# Minibinder design against TIGR02594

The target was a TIGR02594 family protein from an uncultured Caudovirales phage, possibly a single domain of it.

Target sequence: MIHSLDGTAARMIEIAAAEIGYHEGANNHTKYQSKDQAWCGAFLMWCAKANQIEVPNVVGTEAGAVAMKKLGQWHETPIPGDFVFFDFIDDNKVRIQHVGIVEKVSANSIITIEGNTSDQVMRKTRKLGAHSQIVGYGRPNYRKAES

Starting binder sequence: MTEKELRKLAEKIAKEKLKELVKNGSPNPYKEYLEFIPENFPEFEHDSSFVIDPEDFKDKVKKL

The two are predicted to dock like this:
């Protein structure tokens, strides 16, 4: 039986938020993937599975961004439910290391839910604008909620 | 060397680099730390456990 909100952006955010406070085990061990490695993308894949929606594989964050661009799912401005991609190294080269999900959008910031952040799933505030570490947004083909 | 062994070595060396930057009073330890990772461990330049945001960096410094 499919719940009325399954596959929606709202349900994705609800699933992600329920995991806030989950802390990794030793050596990046988590319930979100079998391999002990960085798990920010695996967390989102796990949420997508629970939401019964197919999304591009973002376990490799750079490859995931490329896949979402190729599918026409790449955007420069956020909406709730977007995968938000980060490059933390301030140099002439764009290298994506991290991915989270957008929970809420405000004029100058977004609220995100992120895995592998301080070794856990946590909510963060991320600034928008010229000095932002955000590279862009991948927008899954979410099901629209019934009106 | 196995992938697990390489990862453990990289974690150890990255931690020692962080200690060095703090001890020596680097003017921008966050930037120097993040530049160190791709220069020495290119296999982890896309890995958010090594290349981390400023808040995570501050937490790691506090735990030294």
């Amino acid at each position: 039986m499919i719940h009325s909100l399954d596959g929606t952006a709202a349900r994705m955010i609800e699933i992600a938020a329920a995991e806030i406070g989950y802390h990794e085990g030793a050596n990046n061990h988590t319930k979100y993937q079998s391999k002990d490695q960085a798990w920010c993308g695996a967390f989102l894949m796990w949420c997508a599975k629970a939401n019964q929606i197919e999304v591009p594989n973002v376990v490799g964050t750079e490859a995931g961004a490329v896949a979402m661009k190729k599918l026409g799912q790449w955007h420069e401005t956020p909406i709730p439910g977007d995968f938000v991609f980060f490059d933390f190294i301030d140099d002439n080269k764009v290298r994506i290391q991290h991915v989270g999900i957008v929970e809420k959008v405000s004029a100058n910031s977004i609220i995100t839910i992120e895995g592998n952040t301080s070794d856990q799933v946590m909510r963060k505030t991320r600034k928008l604008g010229a000095h932002s570490q955000i590279v862009g947004y991948g927008r899954p083909n979410y099901r629209k909620a019934e009106s | 060397m196995t992938e697990k062994e390489l990862r453990k070595l990289a974690e150890k060396i990255a931690k020692e680099k962080l200690k060095e930057l703090v001890k020596n009073g680097s003017p921008n330890p966050y930037k120097e730390y993040l530049e160190f990772i791709p220069e020495n461990f290119p296999e982890f330049e896309h890995d958010s456990s090594f290349v981390i945001d400023p808040e995570d960096f501050k937490d790691k410094v506090k735990k030294l």

All structures and outcomes here were computational predictions, and none was tested by experiment.

## 1. Ser48→Thr

The first candidate replaced binder Ser48, a loop residue that paired backbone to backbone with target Gln97, rested against target His98 and hydrogen-bonded to target Asn116. Were the binder to take on Ser48→Thr, the predicted result would be a large loss of binding. No reliable pose emerged. Threonine keeps the hydroxyl but adds a methyl branch, which may have crowded this closely fitted spot. The starting design remained the parent.

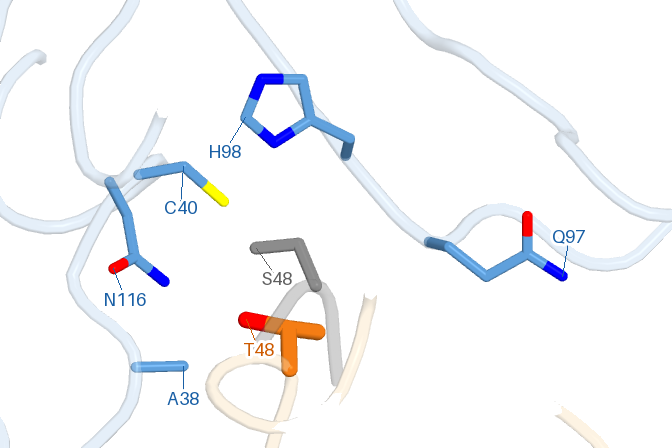
Ser48→Thr near target Gln97, His98 and Asn116, with the old side chain in gray, the new one in orange and target residues in blue. Throughout, dashed lines are the polar contacts of just the one model drawn; the text counts only contacts that most of the models share.

## 2. Asp47→Gly/Asp56→Asn

Binder Asp47, in the same loop, grazed target Ala38 and Gln97, while binder Asp56, in helix 3, hydrogen-bonded to the backbone and side chain of target Ser118. What was modeled here was Asp47→Gly/Asp56→Asn, and it appeared to impair binding severely. The binder could not be placed with confidence. Glycine may have loosened the loop, or asparagine may have been a weaker hydrogen-bond acceptor, but the effects could not be separated.

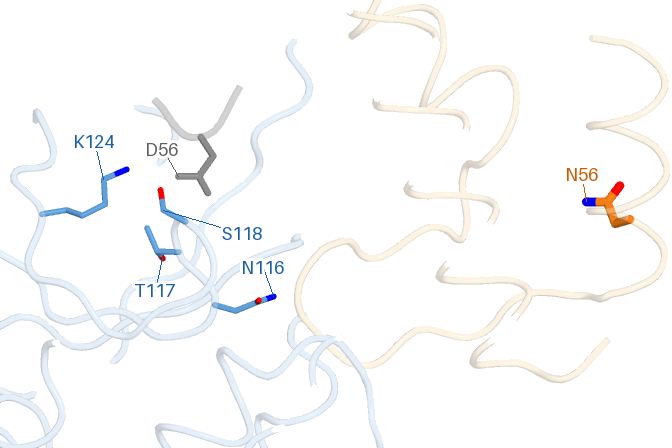
Asp56→Asn, overlaid on the parent's pose, near target Asn116, Thr117, Ser118 and Lys124.

## 3. His46→Asp/Ser48→Asn

Binder His46 lay against target Glu62 and Arg95 and hydrogen-bonded to the backbone of target Ile96. Binder Ser48 met target Gln97, His98 and Asn116. Incorporating His46→Asp/Ser48→Asn was predicted to reduce affinity sharply, and the pose became uncertain. Aspartate would bring negative charge near target Glu62, and asparagine, like threonine, is larger than serine. Either could have been responsible.

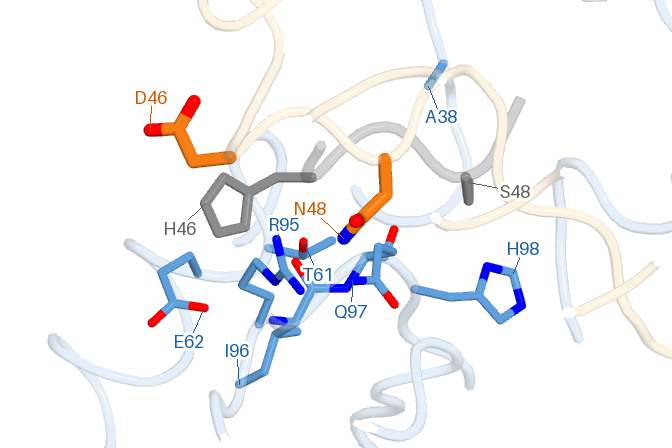
His46→Asp/Ser48→Asn, overlaid on the parent's pose, near target Glu62, Arg95, Ile96, Gln97 and His98.

## 4. Pro38→Lys

Binder Pro38, in helix 2, sat against target Ile89 and Arg95. For the Pro38→Lys variant, the predicted affinity improved. The lysine formed a salt bridge with target Asp91, which seemed to outweigh both the nearby positive charge of target Arg95 and the loss of binder Leu34's contact with target Phe88. Removing a proline may also have suited the helix. This candidate became the parent.

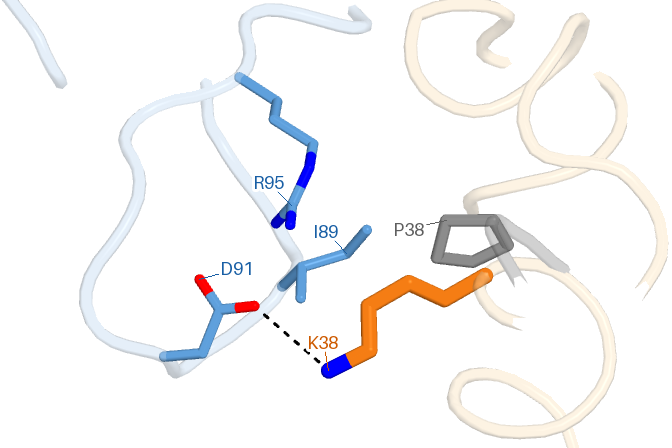
Pro38→Lys beside target Ile89, Asp91 and Arg95.

## 5. Glu3→Arg

Binder Glu3, in helix 1, had formed a salt bridge with target Lys35 in the starting design but had no stable target contact in the parent. Were the binder to take on Glu3→Arg, the computed result would be a large loss of binding. No dependable pose was found. The parent's contacts did not explain so strong an effect, and the replacement was dropped.

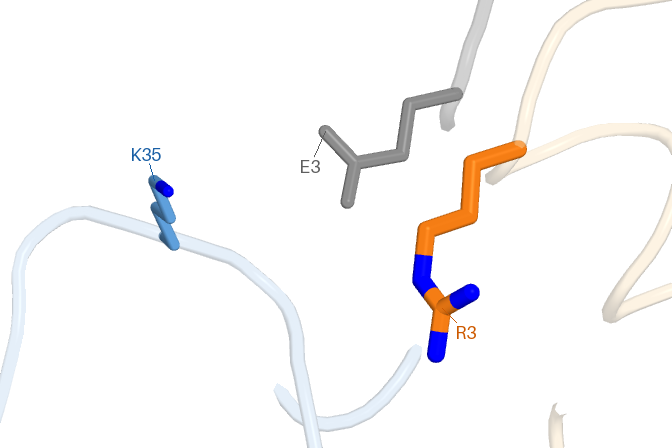
Glu3→Arg with target Lys35.

## 6. Ile52→Met/Lys60→Arg

Binder Ile52, in the loop, only brushed target Phe88, and binder Lys60, in helix 3, formed a salt bridge with target Asp119. The modeled pair, Ile52→Met/Lys60→Arg, appeared to enhance binding. Methionine still only brushed target Phe88, and arginine made no lasting target contact. The contacts thus gave no reason for the gain, and neither replacement could be credited alone. Both were carried into the new parent.

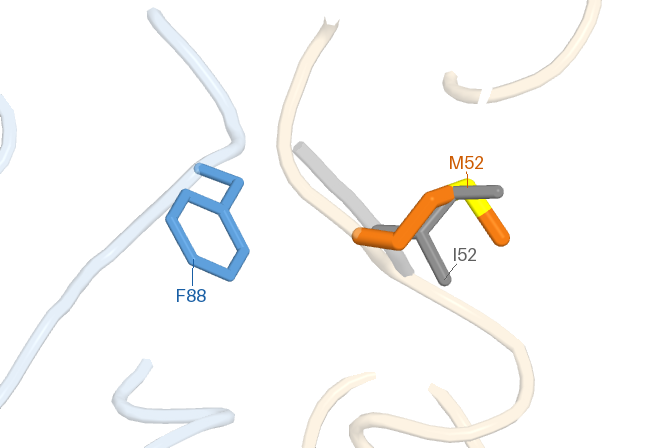
Ile52→Met beside target Phe88.

## 7. Asp47→Asn

This candidate changed only binder Asp47, which lightly touched target Ala38 and Gln97. Incorporating Asp47→Asn was predicted to reduce affinity. Asparagine kept the same faint contacts. Elsewhere, binder Arg7 gained a hydrogen bond to the backbone of target Asp36, and binder Lys38 stopped packing against target Arg95. Since the two side chains are nearly the same shape, the aspartate's charge may have mattered, perhaps in holding the loop's conformation. The parent was kept.

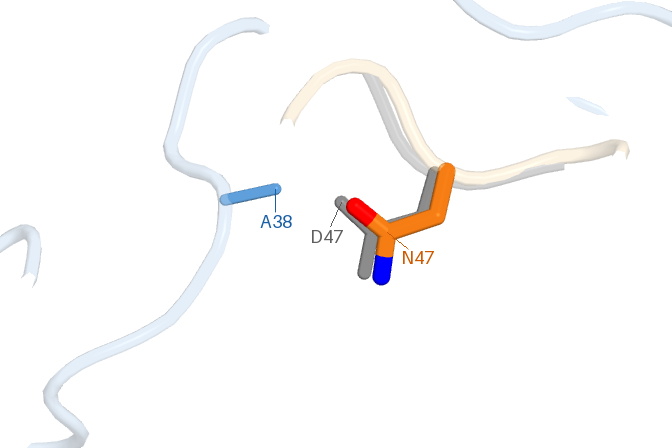
Asp47→Asn beside target Ala38.

## 8. Arg7→Phe

Binder Arg7, in helix 1, lay against target Gln37 in the parent. For the Arg7→Phe variant, the predicted affinity declined steeply. Phenylalanine found no steady partner, and the loop suffered too: binder Ser48 lost its packing against target His98, and binder Ser49 its hydrogen bond to target Asn116. A long, flexible, polar side chain probably suited this polar target loop better than a rigid ring.

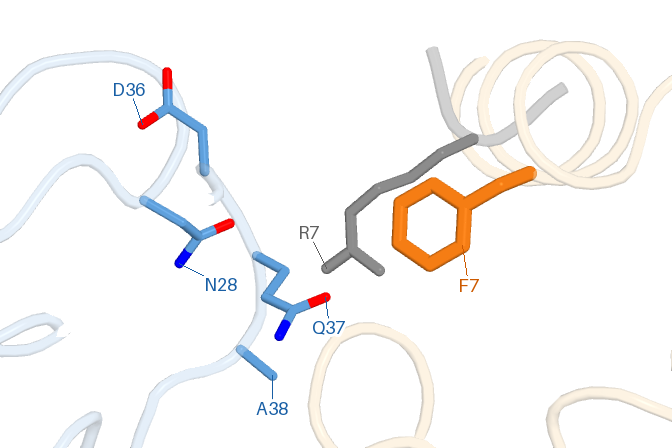
Arg7→Phe near target Asn28, Asp36, Gln37 and Ala38.

## 9. Glu3→Lys

Binder Glu3, still without a stable target contact, was replaced again. Were the binder to take on Glu3→Lys, the predicted result would be essentially no change in binding. Lysine made no steady contact either, and binder Arg7 lost its contact with target Gln37. Because lysine was tolerated, charge reversal alone could not account for the earlier arginine result. The parent kept its glutamate.

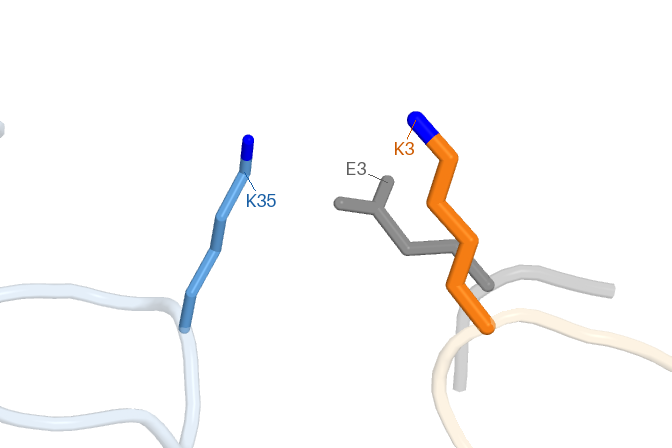
Glu3→Lys with target Lys35.

## 10. Asp47→Ile

This candidate returned to binder Asp47 and its glancing contacts with target Ala38 and Gln97. What was modeled was Asp47→Ile, and it appeared to impair binding greatly, leaving no trustworthy pose. Isoleucine is branched and nonpolar as well as uncharged. Together with the milder loss from asparagine, this suggested that the loop needed a short, polar, preferably acidic residue here, however little it touched the target.

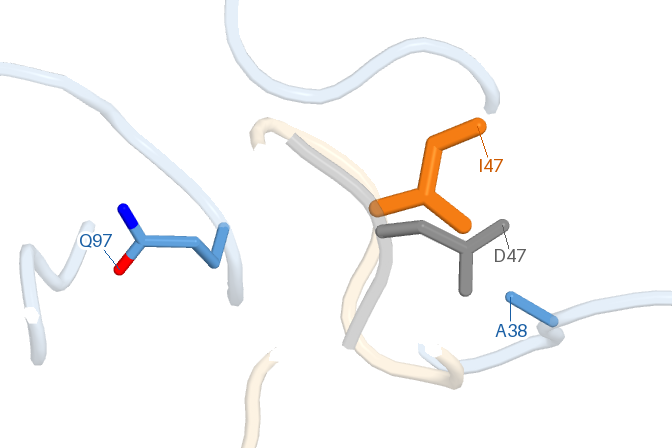
Asp47→Ile beside target Ala38 and Gln97.

## 11. Glu45→Asp

Binder Glu45, in the loop, formed salt bridges with target Lys93 and Arg95, lay along that arginine, and hydrogen-bonded through its backbone to target Gln97. Incorporating Glu45→Asp was predicted to reduce affinity substantially.

Aspartate kept the contacts with target Arg95 and Gln97 but not Lys93. Binder His46 also lost its hydrogen bond to the backbone of target Ile96, binder Ser48 its packing against target His98, and binder Arg7 its contact with target Gln37. The shorter side chain may have pulled the loop out of position to reach the arginine.

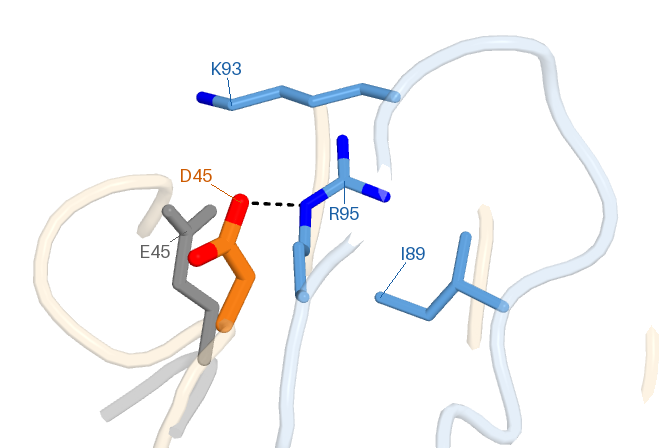
Glu45→Asp near target Ile89, Lys93 and Arg95.

## 12. Pro54→Glu

Binder Pro54, early in helix 3, made only marginal contact with target Gln133. For the Pro54→Glu variant, the predicted affinity improved, and this candidate became the parent.

The glutamate had no steady target partner. Binder Ser48 now hydrogen-bonded to target His98 instead of packing against it, while binder Lys38 and Val51 lost packing against target Arg95 and Phe88, respectively. The benefit was probably indirect, perhaps from a small shift in the loop or from added negative charge on the side facing target Lys124 and Arg126.

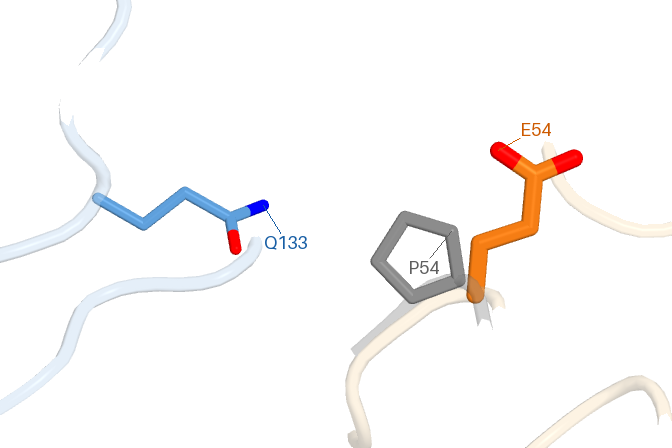
Pro54→Glu near target Gln133.

## 13. Glu11→Leu

Binder Glu11, in helix 1, just reached target Asn28. Were the binder to take on Glu11→Leu, the expected result would be little or no change in binding. Leucine touched target Asn28 just as lightly. Binder Arg7 gained a hydrogen bond to that asparagine, and binder Ser48 went back to packing against target His98 in place of its hydrogen bond. The position seemed too peripheral to matter much, and the parent stood.

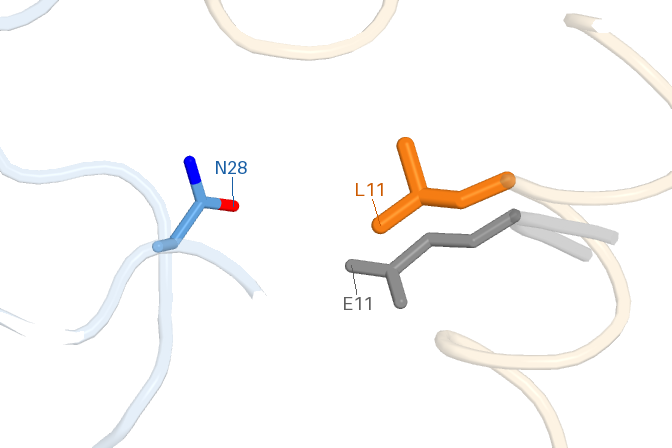
Glu11→Leu beside target Asn28.

## 14. Lys38→Glu

Binder Lys38 rested on target Ile89 and formed a salt bridge with target Asp91, close to the like charge of target Arg95. The modeled charge reversal, Lys38→Glu, appeared to impair binding, so the lysine stayed.

Glutamate kept the contact with target Ile89 but swapped partners, pairing with target Arg95 and sitting close to target Asp91. Binder Arg7 and Ser48 shifted as in the previous candidate. Pairing with the aspartate seemed more valuable, possibly because binder Glu45 already engaged the arginine.

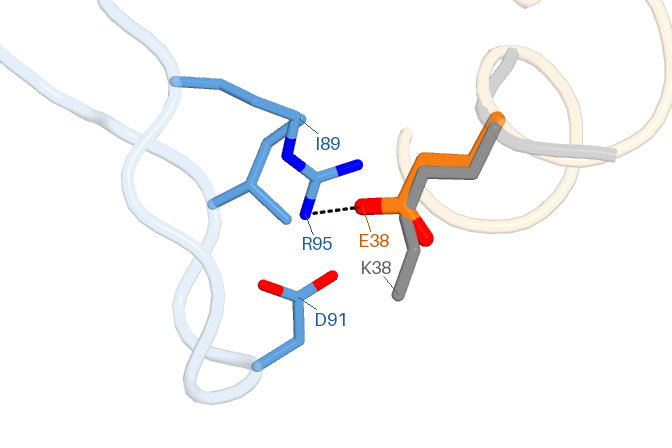
Lys38→Glu beside target Ile89, Asp91 and Arg95.

## 15. Ser49→Leu/Asp53→Tyr

In the loop, binder Ser49 hydrogen-bonded to target Asn28 and Asn116, and binder Asp53 lay against target Phe88 while forming salt bridges with target Lys124 and Arg126. Incorporating Ser49→Leu/Asp53→Tyr was predicted to reduce affinity drastically, and no convincing pose remained. Leucine has no hydroxyl to offer the asparagines, tyrosine has no charge to offer the basic pair, and both add bulk. Their separate shares of the loss were unknown.

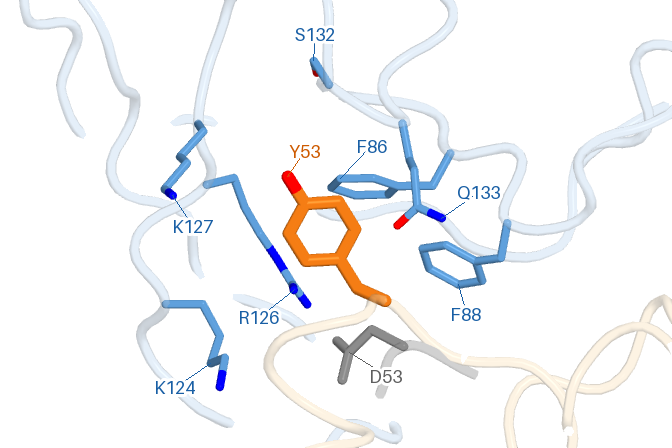
Asp53→Tyr near target Phe86, Phe88, Lys124 and Arg126.

## 16. Glu45→Leu/Ser49→Leu

Binder Glu45 held target Arg95 by packing and a salt bridge, and its backbone bonded to target Gln97. Binder Ser49 linked target Asn28 and Asn116. For the Glu45→Leu/Ser49→Leu variant, the predicted affinity fell a long way, and the binder's placement was again unreliable. Both leucines removed polar groups that had target partners. Ser49→Leu was shared with the previous candidate, which made it a suspect, but it was never tested alone.

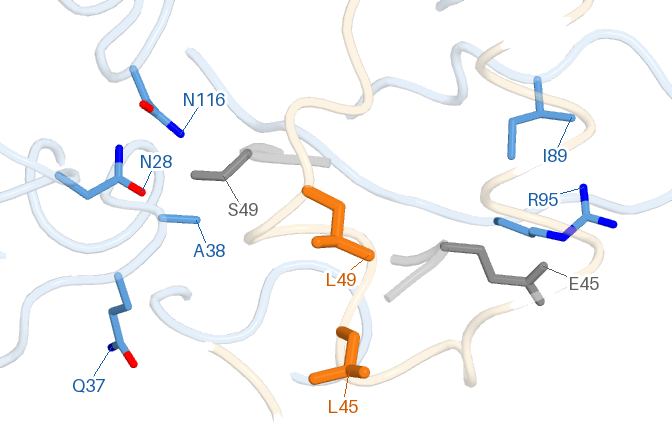
Glu45→Leu/Ser49→Leu, overlaid on the parent's pose, near target Asn28, Ile89, Arg95 and Asn116.

## 17. Glu55→Val

Binder Glu55, in helix 3, formed a salt bridge with target Lys124. Were the binder to take on Glu55→Val, the predicted result would be a loss of binding.

Valine made no steady target contact. Binder Asp56 took up a salt bridge with target Lys124 and moved its hydrogen bond from the backbone of target Ser118 to the side chain. Binder Asp59 lost its packing against that serine, and binder Ser48 traded its hydrogen bond to target His98 for packing. The rearrangement apparently did not make up for the missing glutamate, and valine also tends to suit helices poorly. The parent was retained.

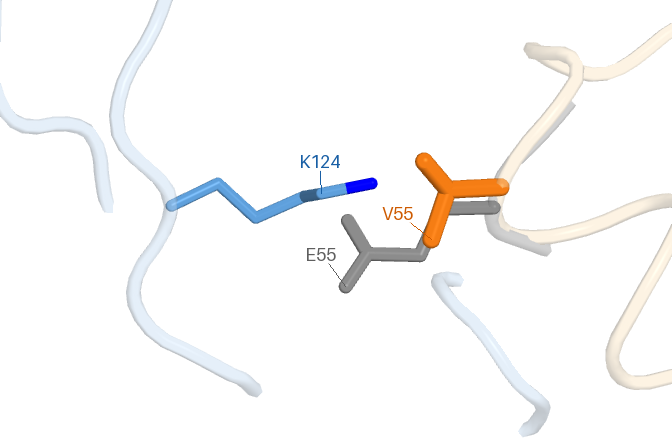
Glu55→Val beside target Lys124.

## The resulting design

The best design was candidate 12, which carried Pro38→Lys/Ile52→Met/Pro54→Glu/Lys60→Arg. It was predicted to bind far better than the starting design, with a confidently modeled interface.

Final binder sequence: MTEKELRKLAEKIAKEKLKELVKNGSPNPYKEYLEFIKENFPEFEHDSSFVMDEEDFKDRVKKL

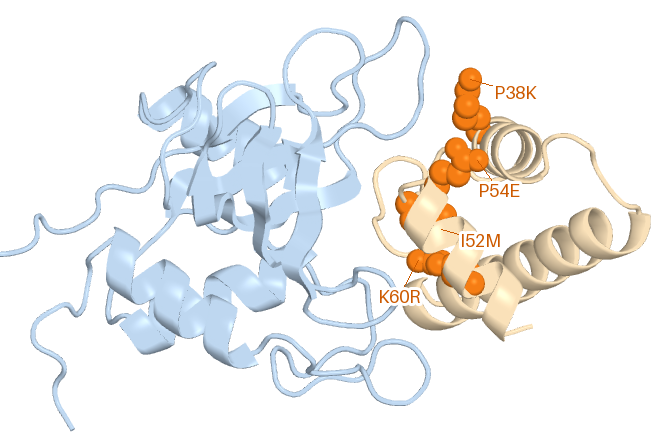
The whole final complex, with the target in pale blue, the binder in pale orange and side chains that differ from the start as orange spheres.

## What the predictions favored

The binder loop from Glu45 to Asp53 carried the core of the interface, with its backbone bonded to target Gln97. The predictions favored a full-length glutamate at binder position 45 for target Arg95, aspartate at 47, and a small serine at 48 beside target His98. They also supported keeping binder His46 against target Glu62 and Ile96, binder Ser49 between target Asn28 and Asn116, and binder Asp53 at target Lys124 and Arg126, although those positions were changed only in pairs. Binder Val51, never varied, supplied nonpolar packing against target Ile89 and Gln97.

Around the loop, the predictions favored complementary charge and polarity: lysine at binder position 38 for target Asp91, glutamate at 55 for target Lys124, and arginine at 7 beside target Gln37. Binder Asp56 and Asp59 hydrogen-bonded to target Ser118, and binder Lys63 paired with target Asp119. Glutamate at binder position 54 and the combination of Met52 and Arg60 were favored without a clear direct contact to explain them.

The predictions disfavored added bulk at binder position 48, a shorter acid at 45, loss of the acid at 47 or 55, an acid at 38, and arginine at 3. Every candidate that put a hydrophobic side chain in place of a polar residue firmly engaged with the target was predicted to bind less well.